User: The target is a conserved domain protein from Eubacteriales, possibly just one domain of it: MINNKFSVLLGERLIKITEISERTGVSRTTLTNLYYKRSKSISFDVLNKLCEFFDCSIEDIIEFKK

The starting binder is an antibody Fv: VH: QVQLQESGPGLVKPSETLSLTCTVSGGSISSGIRIWGWIRQPPGKGLEWIGSIYQSGNTLYNPSLKSRVTISVDTSKNQFSLKMNSMTAADTAVYYCARERLPRRESRRSRLSLVFDYWGQGTLVTVSS VL: QSALTQPPSVSGAPGQRVAISCTGSSADDDYFSGVHWYQQLPRTAPKLLIYGDDNRPSGVPDRFSGSQSGTSASLVITGLQPEDEADYFCQSFDVSLRADVFGTGTKVTVL

The predicted pose of the binder on its target:
């Protein structure tokens, strides 16, 4: 099962989705859908931008649970 | 530790273009995730953010300066640069380059935003005929 | 144009407490981010003093502290010392402008 950890990351970093959107260029809709776990996919471009912004690895955003 | 050093002309004529370079040492501009910015300070006055560039090439510019500012990265030279067109006397200032990053939260109540954690020494640019 | 407003100056005797406010525009719902504070000694570059409202980097004396409430943040210096005489700037991100914004600056004078 792919576990979406984006909401946990935002709870730990206390940064607003609107600021993430304006700094990274990822749309607010994309980030909001990711936050509420509505997304069924995530592009490599979005992953790259989020990892760059948060200075984190992919595992901090998504992980595979056995 | 990462160190930053500005270089460029100290004197620019009105209407001409300023070109400044920031050389990064003590680390690679392309290694890890890095955000690089330019800030200026007119003599005896406050700080004004000019713009920032992400390693990916994504840029953000101060809206009041956006029409005449370009920031770029040259990873082969471990440098990033500022180009500002149409200089006037009002652009006379000390120009700083700086590293920008999202810090780790140390407090449970903190709001986070990007911070300028390393600054160059600054270089005075005078615009005079 | 959005600005972070600071008092132009504050002063105190050695050992006293001073506080510097940093206030954003309250008219727009522009969501002030975490506020950072920088110390600028005479003829030097700014140095990070406080980040994310209340976090103190390693090497910064614990007499410097930050706090925040709503659209306002404060830098507090307790046990004021002569070497604290400097300019202090707050900084945050203005979402509506898509811009990093510095405060107007406060000169701290030690009497």
């Amino acid at each position: 099962m792919i576990n979406n950890k984006f909401s946990v990351l935002l709870g730990e970093r206390l940064i607003k989705i609107t600021e993430i959107s304006e700094r990274t260029g990822v749309s607010r809709t994309t980030l909001t859908n990711l936050y509420y776990k509505r997304s069924k996919s995530i592009s490599f471009d979005v992953l790259n931008k989020l990892c760059e912004f948060f200075d984190c690895s992919i595992e901090d955003i998504i992980e595979f649970k056995k | 530790q990462v160190q930053l050093q500005e270089s460029g002309p100290g004197l620019v004529k009105p209407s001409e273009t300023l070109s400044l370079t920031c050389t990064v040492s003590g680390g690679s501009i392309s290694s890890g995730i890095r955000i690089w910015g330019w800030i200026r300070q007119p003599p005896g006055k406050g700080l004004e953010w000019i713009g920032s560039i992400y390693q990916s090439g994504n840029t953000l510019y101060n809206p009041s300066l956006k029409s005449r500012v370009t920031i770029s990265v040259d990873t082969s030279k471990n440098q990033f640069s500022l180009k500002m067109n149409s200089m006037t006397a009002a652009d006379t200032a000390v120009y700083y380059c700086a590293r920008e990053r999202l810090p780790r939260r140390e407090s449970r109540r903190s709001r986070l935003s990007l911070v300028f954690d390393y600054w160059g020494q600054g270089t005075l640019v005078t615009v005079s005929s | 144009q959005s600005a972070l407003t600071q008092p132009p100056s504050v002063s105190g005797a050695p050992g006293q407490r001073v506080a510097i406010s940093c206030t954003g525009s309250s008219a727009d719902d522009d969501y002030f981010s975490g506020v950072h504070w920088y110390q600028q000694l005479p003829r030097t570059a700014p140095k990070l003093l406080i980040y994310g409202d209340d976090n103190r980097p390693s090497g910064v004396p614990d007499r410097f502290s930050g706090s925040q409430s709503g659209t306002s943040a404060s830098l507090v210096i307790t046990g004021l010392q002569p070497e604290d005489e400097a300019d202090y700037f707050c900084q945050s991100f203005d979402v509506s402008l898509r811009a990093d914004v510095f405060g107007t600056g406060t000169k701290v004078t030690v009497l």

Where do they meet?

Reply: On a largely helical surface of the target, where charged Arg13, Glu19, Glu22, Arg23 and Glu52 lie alongside hydrophobic Leu14, Phe53 and Phe54. Target Arg23 forms salt bridges with both antibody chains, through HC Glu100 and LC Asp100. HC and LC mark the heavy and light chains, each numbered sequentially, and residues without either label are the target's. Every structure and outcome here is a computer prediction, with nothing measured.

User: What happens with valine in place of HC Leu102?

Reply: The mutant ranks about level with the start, which remains the incumbent, the best design so far. Leucine in this CDR-H3 position rests against Phe53 and Phe54. Valine keeps both and adds Arg13, so a shorter hydrophobic side chain seems adequate in this setting.

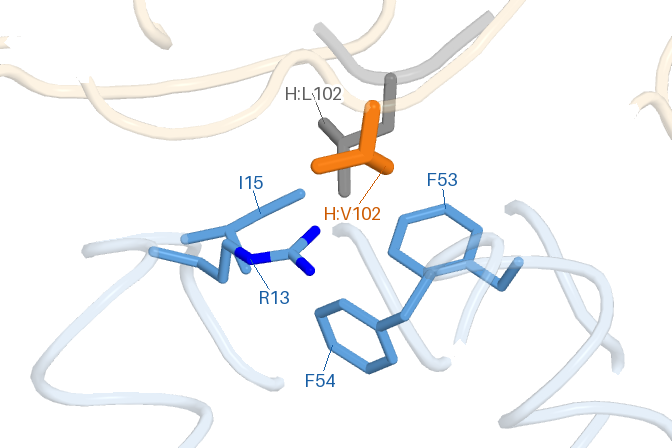
Valine in place of HC Leu102 near Arg13, Phe53 and Phe54, with the old side chain gray, the new one orange and target residues blue. Throughout, dashed lines are the polar contacts of just the one model drawn; the description keeps to bonds found in a majority of the models.

User: And glutamine in place of LC Phe93?

Reply: That ranks worse. The CDR-L3 phenylalanine lies against Glu19, Glu22 and Arg23, whereas the mutant cannot be placed reliably. Charged residues have hydrocarbon stems, which a flat ring probably covers better than a flexible amide.

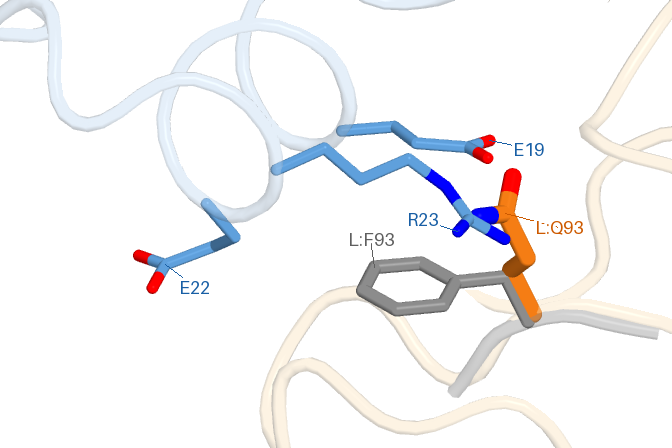
Glutamine in place of LC Phe93, overlaid on the earlier pose near Glu19, Glu22 and Arg23.

User: How about proline in place of HC Tyr54, with tryptophan in place of HC Arg108?

Reply: The pair ranks worse. The CDR-H2 tyrosine contacts Glu52 and hydrogen-bonds to the Arg23 backbone, while the arginine only grazes Leu14. The mutant's pose is uncertain. Proline could distort its loop, but the bulky tryptophan may also be responsible.

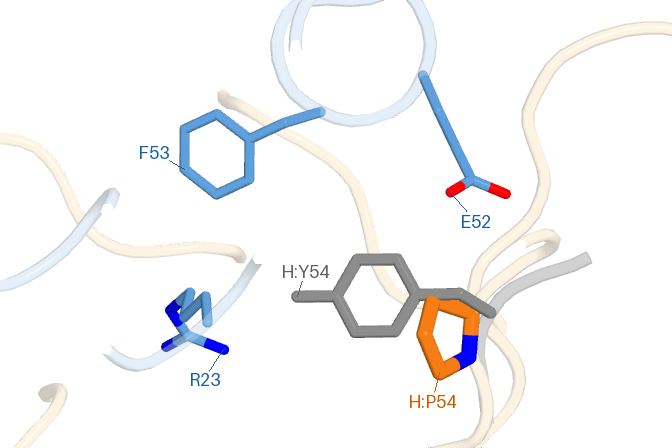
Proline in place of HC Tyr54, overlaid on the earlier pose near Arg23, Glu52 and Phe53.

User: What about arginine in place of HC Tyr54, plus glutamine in place of HC Leu112?

Reply: This mutant ranks better and becomes the incumbent. Arginine gives up the tyrosine's contacts and merely brushes Arg23 and Thr24, and HC Gln55 and HC Ser56 lose their hydrogen bonds to Glu52. In CDR-H3, glutamine keeps leucine's contact with Arg13 and adds a backbone-to-backbone hydrogen bond with Leu14. HC Pro103 gains a backbone hydrogen bond to Arg13, and HC Arg105 a salt bridge with Glu12. The CDR-H3 gains may outweigh the losses, though neither mutation is tested alone.

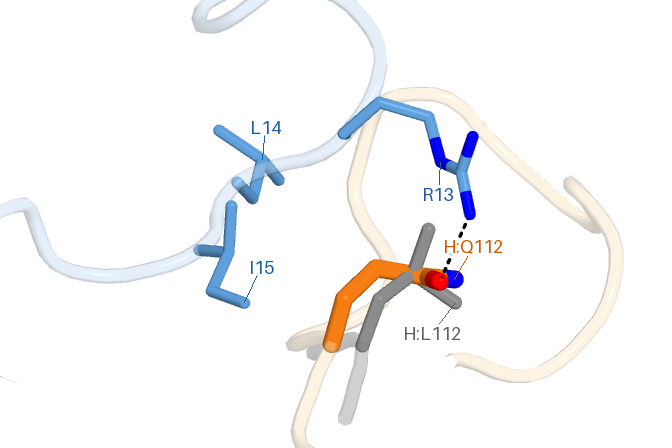
Glutamine in place of HC Leu112, with Arg13, Leu14 and Ile15.

User: From there, what does phenylalanine in place of HC Arg54 do, along with valine in place of HC Leu102?

Reply: Together they rank worse. The ring lies against Arg23, Glu52 and Phe53, much more contact than arginine makes. However, leucine touches Arg13, Phe53 and Phe54 in the incumbent, and valine retains only Phe53. The bonds just gained by HC Pro103 and HC Arg105 disappear, so a loosened CDR-H3 may be the cost.

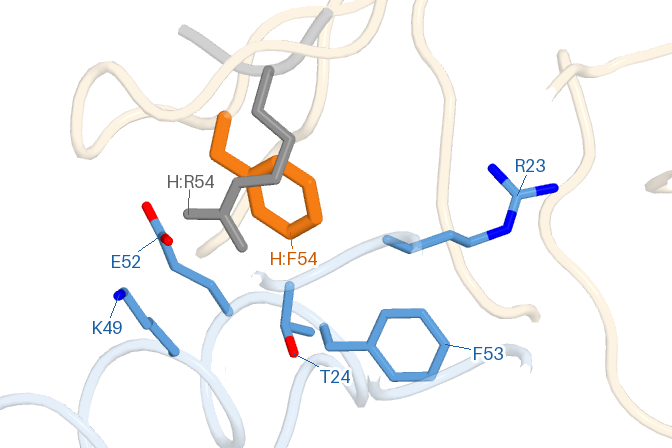
Phenylalanine in place of HC Arg54, with Arg23, Thr24, Glu52 and Phe53.

User: And valine in place of HC Leu102 alone, on this incumbent?

Reply: Far worse is how it ranks. Leucine spans Arg13 and the two target phenylalanines, but with valine no dependable pose emerges. The same mutation is neutral in the starting design, so the need for leucine's reach apparently depends on the surrounding residues.

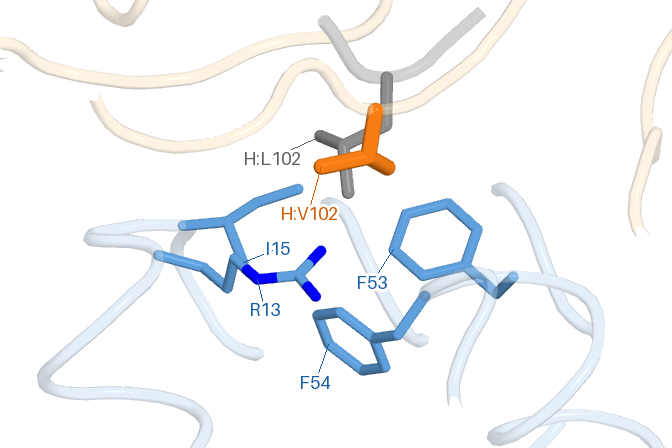
Valine in place of HC Leu102, with Arg13, Ile15, Phe53 and Phe54.

User: Suppose we put lysine in place of HC Arg34 and glycine in place of HC Gln112?

Reply: The mutant ranks worse. Neither arginine nor lysine at this CDR-H1 position holds a lasting contact with the target. Glycine removes the side chain that lies against Arg13, and its backbone bonds to Arg13 instead of Leu14, which suggests a shifted loop.

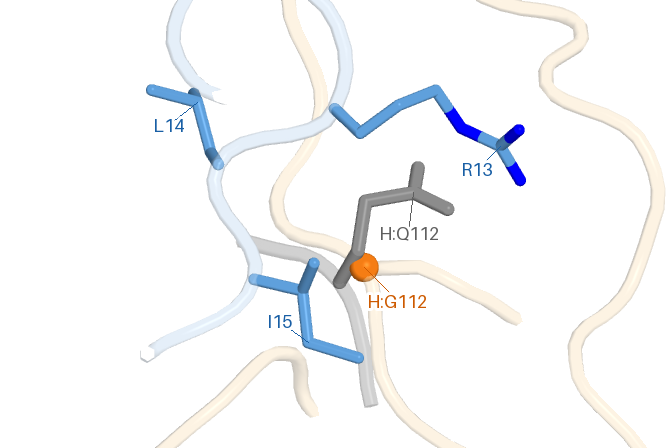
Glycine in place of HC Gln112, with Arg13, Leu14 and Ile15.

User: What if glycine in place of HC Gln112 is the only mutation?

Reply: Then it ranks far worse. Glutamine's contacts with Arg13 and Leu14 give way to an uncertain pose. Glycine's flexibility may unsettle the loop in this background, though the contacts do not explain why adding the lysine softens the drop.

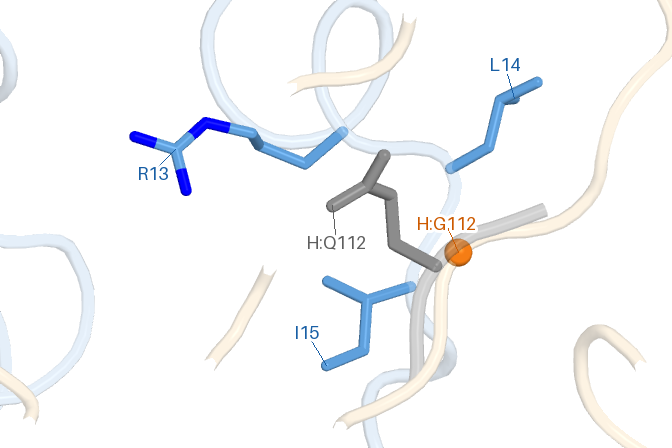
Glycine in place of HC Gln112, seen with Arg13, Leu14 and Ile15.

User: How does phenylalanine in place of HC Leu102 fare, with lysine in place of HC Ser107?

Reply: This combination ranks far worse. It replaces a leucine seated against Arg13, Phe53 and Phe54 and a serine with no regular target contact, and the resulting pose cannot be trusted. The ring might crowd the site, or lysine might add too much charge to an arginine-rich loop.

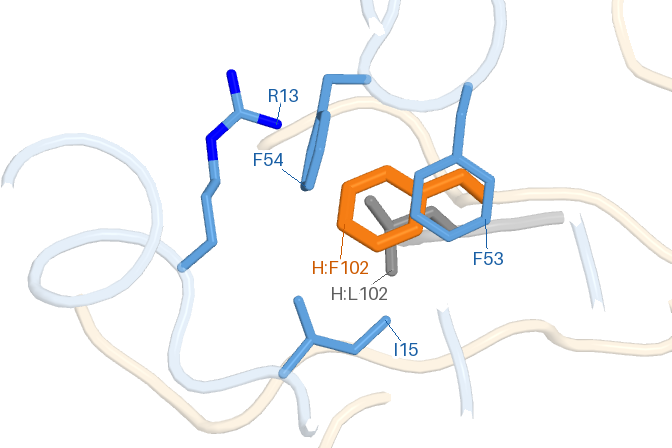
Phenylalanine in place of HC Leu102, with Arg13, Ile15, Phe53 and Phe54.

User: And glycine in place of HC Arg54, with arginine in place of HC Ser110?

Reply: The ranking is essentially unchanged, and the incumbent stays. Glycine loses arginine's faint touch on Arg23 and Thr24, while the new arginine, like the serine, only skims Leu14. HC Asn58 gains hydrogen bonds to the Glu22 and Arg23 backbones, but HC Ser113 and LC Ser33 lose theirs to Glu19. These changes may cancel, and HC Arg54 seems to contribute little directly.

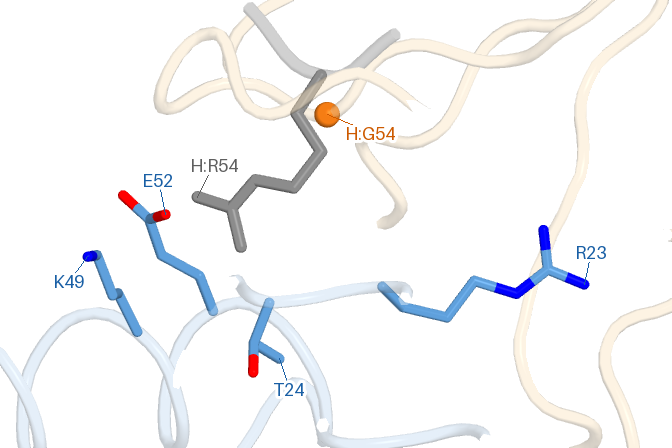
Glycine in place of HC Arg54, with Arg23, Thr24 and Glu52.

User: What about phenylalanine in place of HC Arg54, combined with glycine in place of HC Gln112?

Reply: It ranks better, making this the new incumbent. Where arginine hardly reaches the target, phenylalanine settles against Glu52 and Phe53. Glycine gives up the side-chain contact with Arg13 but keeps the backbone bond to Leu14. HC Ser56 regains a backbone hydrogen bond to Glu52 and HC Arg34 forms a salt bridge with Asp55, although the bonds from HC Pro103 to Arg13 and HC Arg105 to Glu12 are lost. Since glycine alone ranks far worse, the ring plausibly supplies an anchor that lets the loop tolerate it.

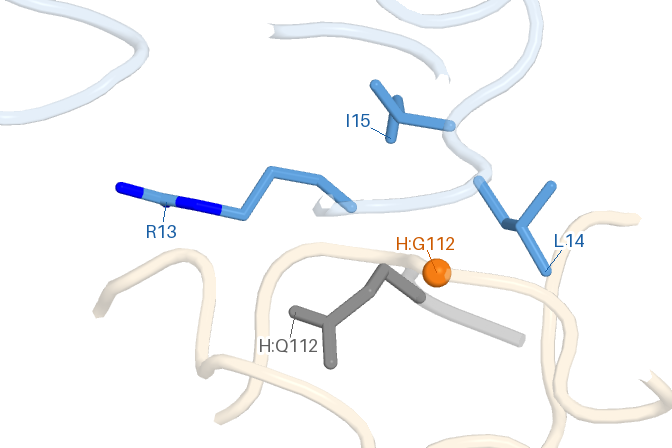
Glycine in place of HC Gln112, shown beside Arg13, Leu14 and Ile15.

User: On that design, what does lysine in place of HC Arg34 do?

Reply: The two rank about equally, so arginine is retained. Lysine loses the salt bridge with Asp55, and HC Ile33 loses contact with Cys51. Both seem dispensable, perhaps because they lie at the edge of the interface.

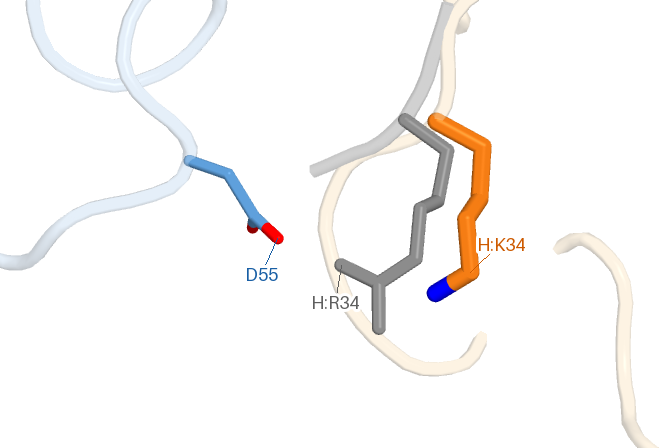
Lysine in place of HC Arg34, with Asp55.

User: And leucine in place of HC Glu106?

Reply: This mutant ranks far better and takes over as incumbent. Glutamate has no persistent target contact, whereas leucine nestles against Arg13 and Leu14. HC Arg104 replaces HC Arg34 as the salt-bridge partner of Asp55, while hydrogen bonds from HC Arg105 to Gly11 and LC Phe32 to Lys16 vanish. The likely benefit is hydrophobic cover for Leu14 and the stem of Arg13, which a carboxylate is poorly suited to provide.

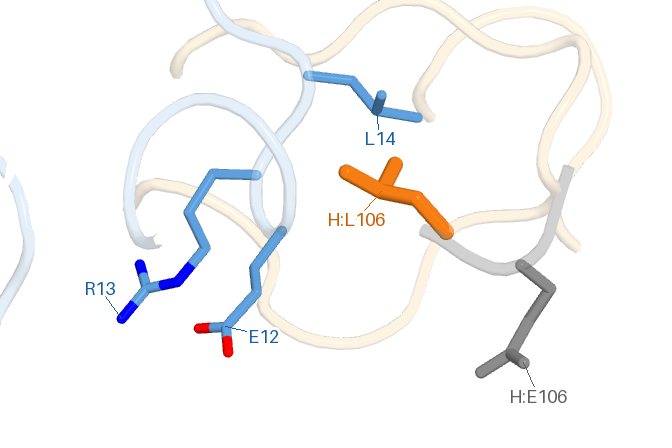
Leucine in place of HC Glu106, with Glu12, Arg13 and Leu14.

User: What follows from serine in place of HC Phe54?

Reply: The design ranks far worse. In the incumbent the ring lies against Arg23, Glu52 and Phe53, but serine just grazes Arg23, and LC Arg98 loses its hydrogen bond to the Glu22 backbone. This single mutation suggests that the ring's packing matters greatly here, even though an earlier incumbent manages without it.

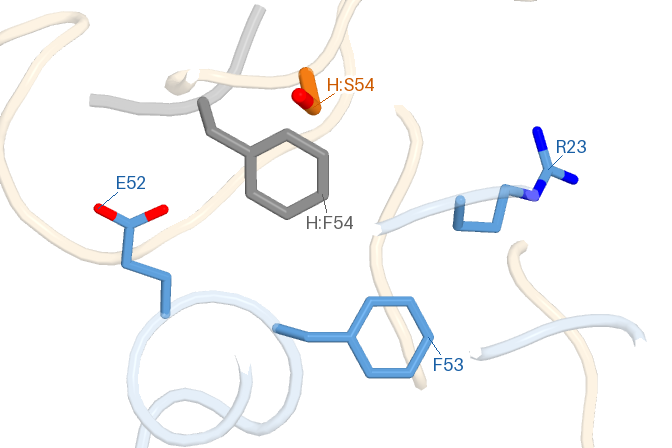
Serine in place of HC Phe54, with Arg23, Glu52 and Phe53.

User: And serine in place of HC Phe54 together with valine in place of HC Leu102?

Reply: That also ranks far worse. Serine makes only glancing contact with Arg23 and Glu52. Leucine reaches Arg13, Ile15, Phe53 and Phe54, of which valine keeps just Arg13 and Phe53. New contacts from HC Ile35 and HC Asn58 evidently do not compensate. Serine alone causes a large drop, so valine's share is unclear.

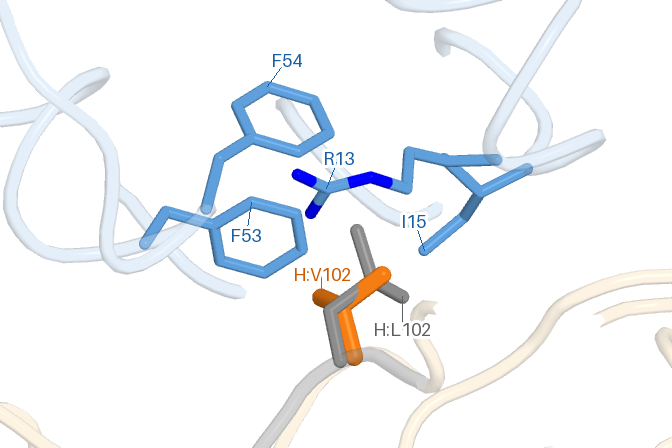
Valine in place of HC Leu102, shown beside Arg13, Ile15, Phe53 and Phe54.

User: What about aspartate in place of HC Ser56, plus tryptophan in place of HC Ser113?

Reply: The mutant ranks far worse. HC Ser56 hydrogen-bonds to Glu52 and HC Ser113 to Glu19, and without them the prediction settles on no credible pose. Aspartate could repel Glu52 and tryptophan could be too large beside Glu19, but their effects cannot be separated.

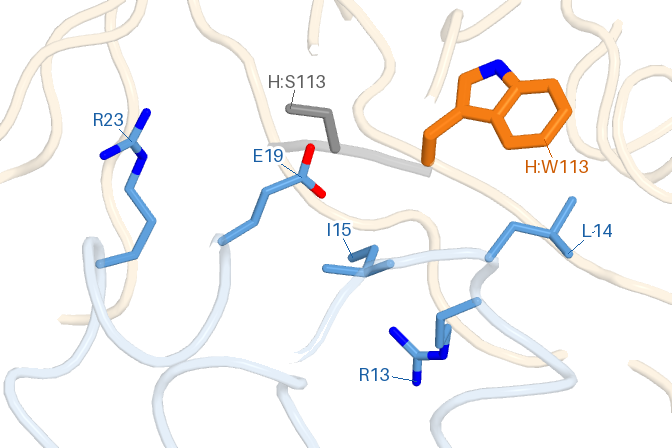
Tryptophan in place of HC Ser113, with Arg13, Ile15, Glu19 and Arg23.

User: Which design comes out best overall?

Reply: The one with phenylalanine in place of HC Tyr54, leucine in place of HC Glu106 and glycine in place of HC Leu112. It ranks far better than the start, and its interface is predicted with confidence. Its sequence is: VH: QVQLQESGPGLVKPSETLSLTCTVSGGSISSGIRIWGWIRQPPGKGLEWIGSIFQSGNTLYNPSLKSRVTISVDTSKNQFSLKMNSMTAADTAVYYCARERLPRRLSRRSRGSLVFDYWGQGTLVTVSS VL: QSALTQPPSVSGAPGQRVAISCTGSSADDDYFSGVHWYQQLPRTAPKLLIYGDDNRPSGVPDRFSGSQSGTSASLVITGLQPEDEADYFCQSFDVSLRADVFGTGTKVTVL

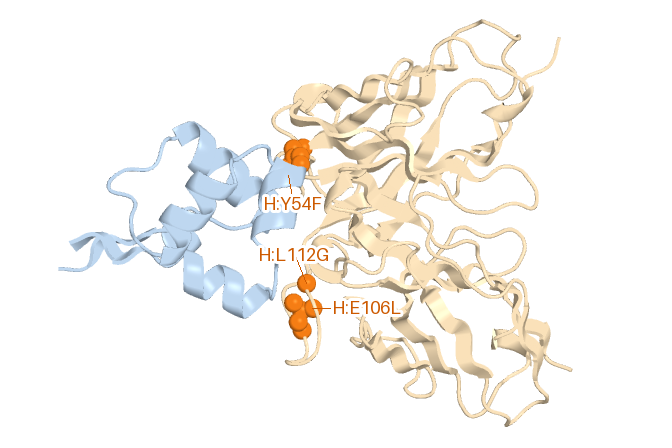
The whole final complex, with the target pale blue, the binder pale orange and side chains that differ from the start as orange spheres.

User: So what does this target want from a binder?

Reply: The predictions favor hydrophobic side chains over its nonpolar residues and the stems of its charged ones. That means phenylalanine at HC position 54 against Arg23, Glu52 and Phe53, leucine at HC 102 reaching Ile15 and both phenylalanines, leucine at HC 106 over Arg13 and Leu14, and LC Phe93 across Glu19, Glu22 and Arg23.

Polar contacts surround these in the best model. HC Glu100 and LC Asp100 pair with Arg23, LC Arg98 with Glu22, and HC Arg104 with Asp55, though none of these is mutated to test it. Small hydroxyls at HC Ser56 and HC Ser113 meet Glu52 and Glu19, and the backbone at HC 112 bonds to Leu14.

The predictions argue against trading either key ring for a polar side chain or shortening HC Leu102, and more tentatively against acid or bulk at those serines. Glycine at HC 112 is favored only alongside HC Phe54, so a mutation's effect in one background should not be assumed in another.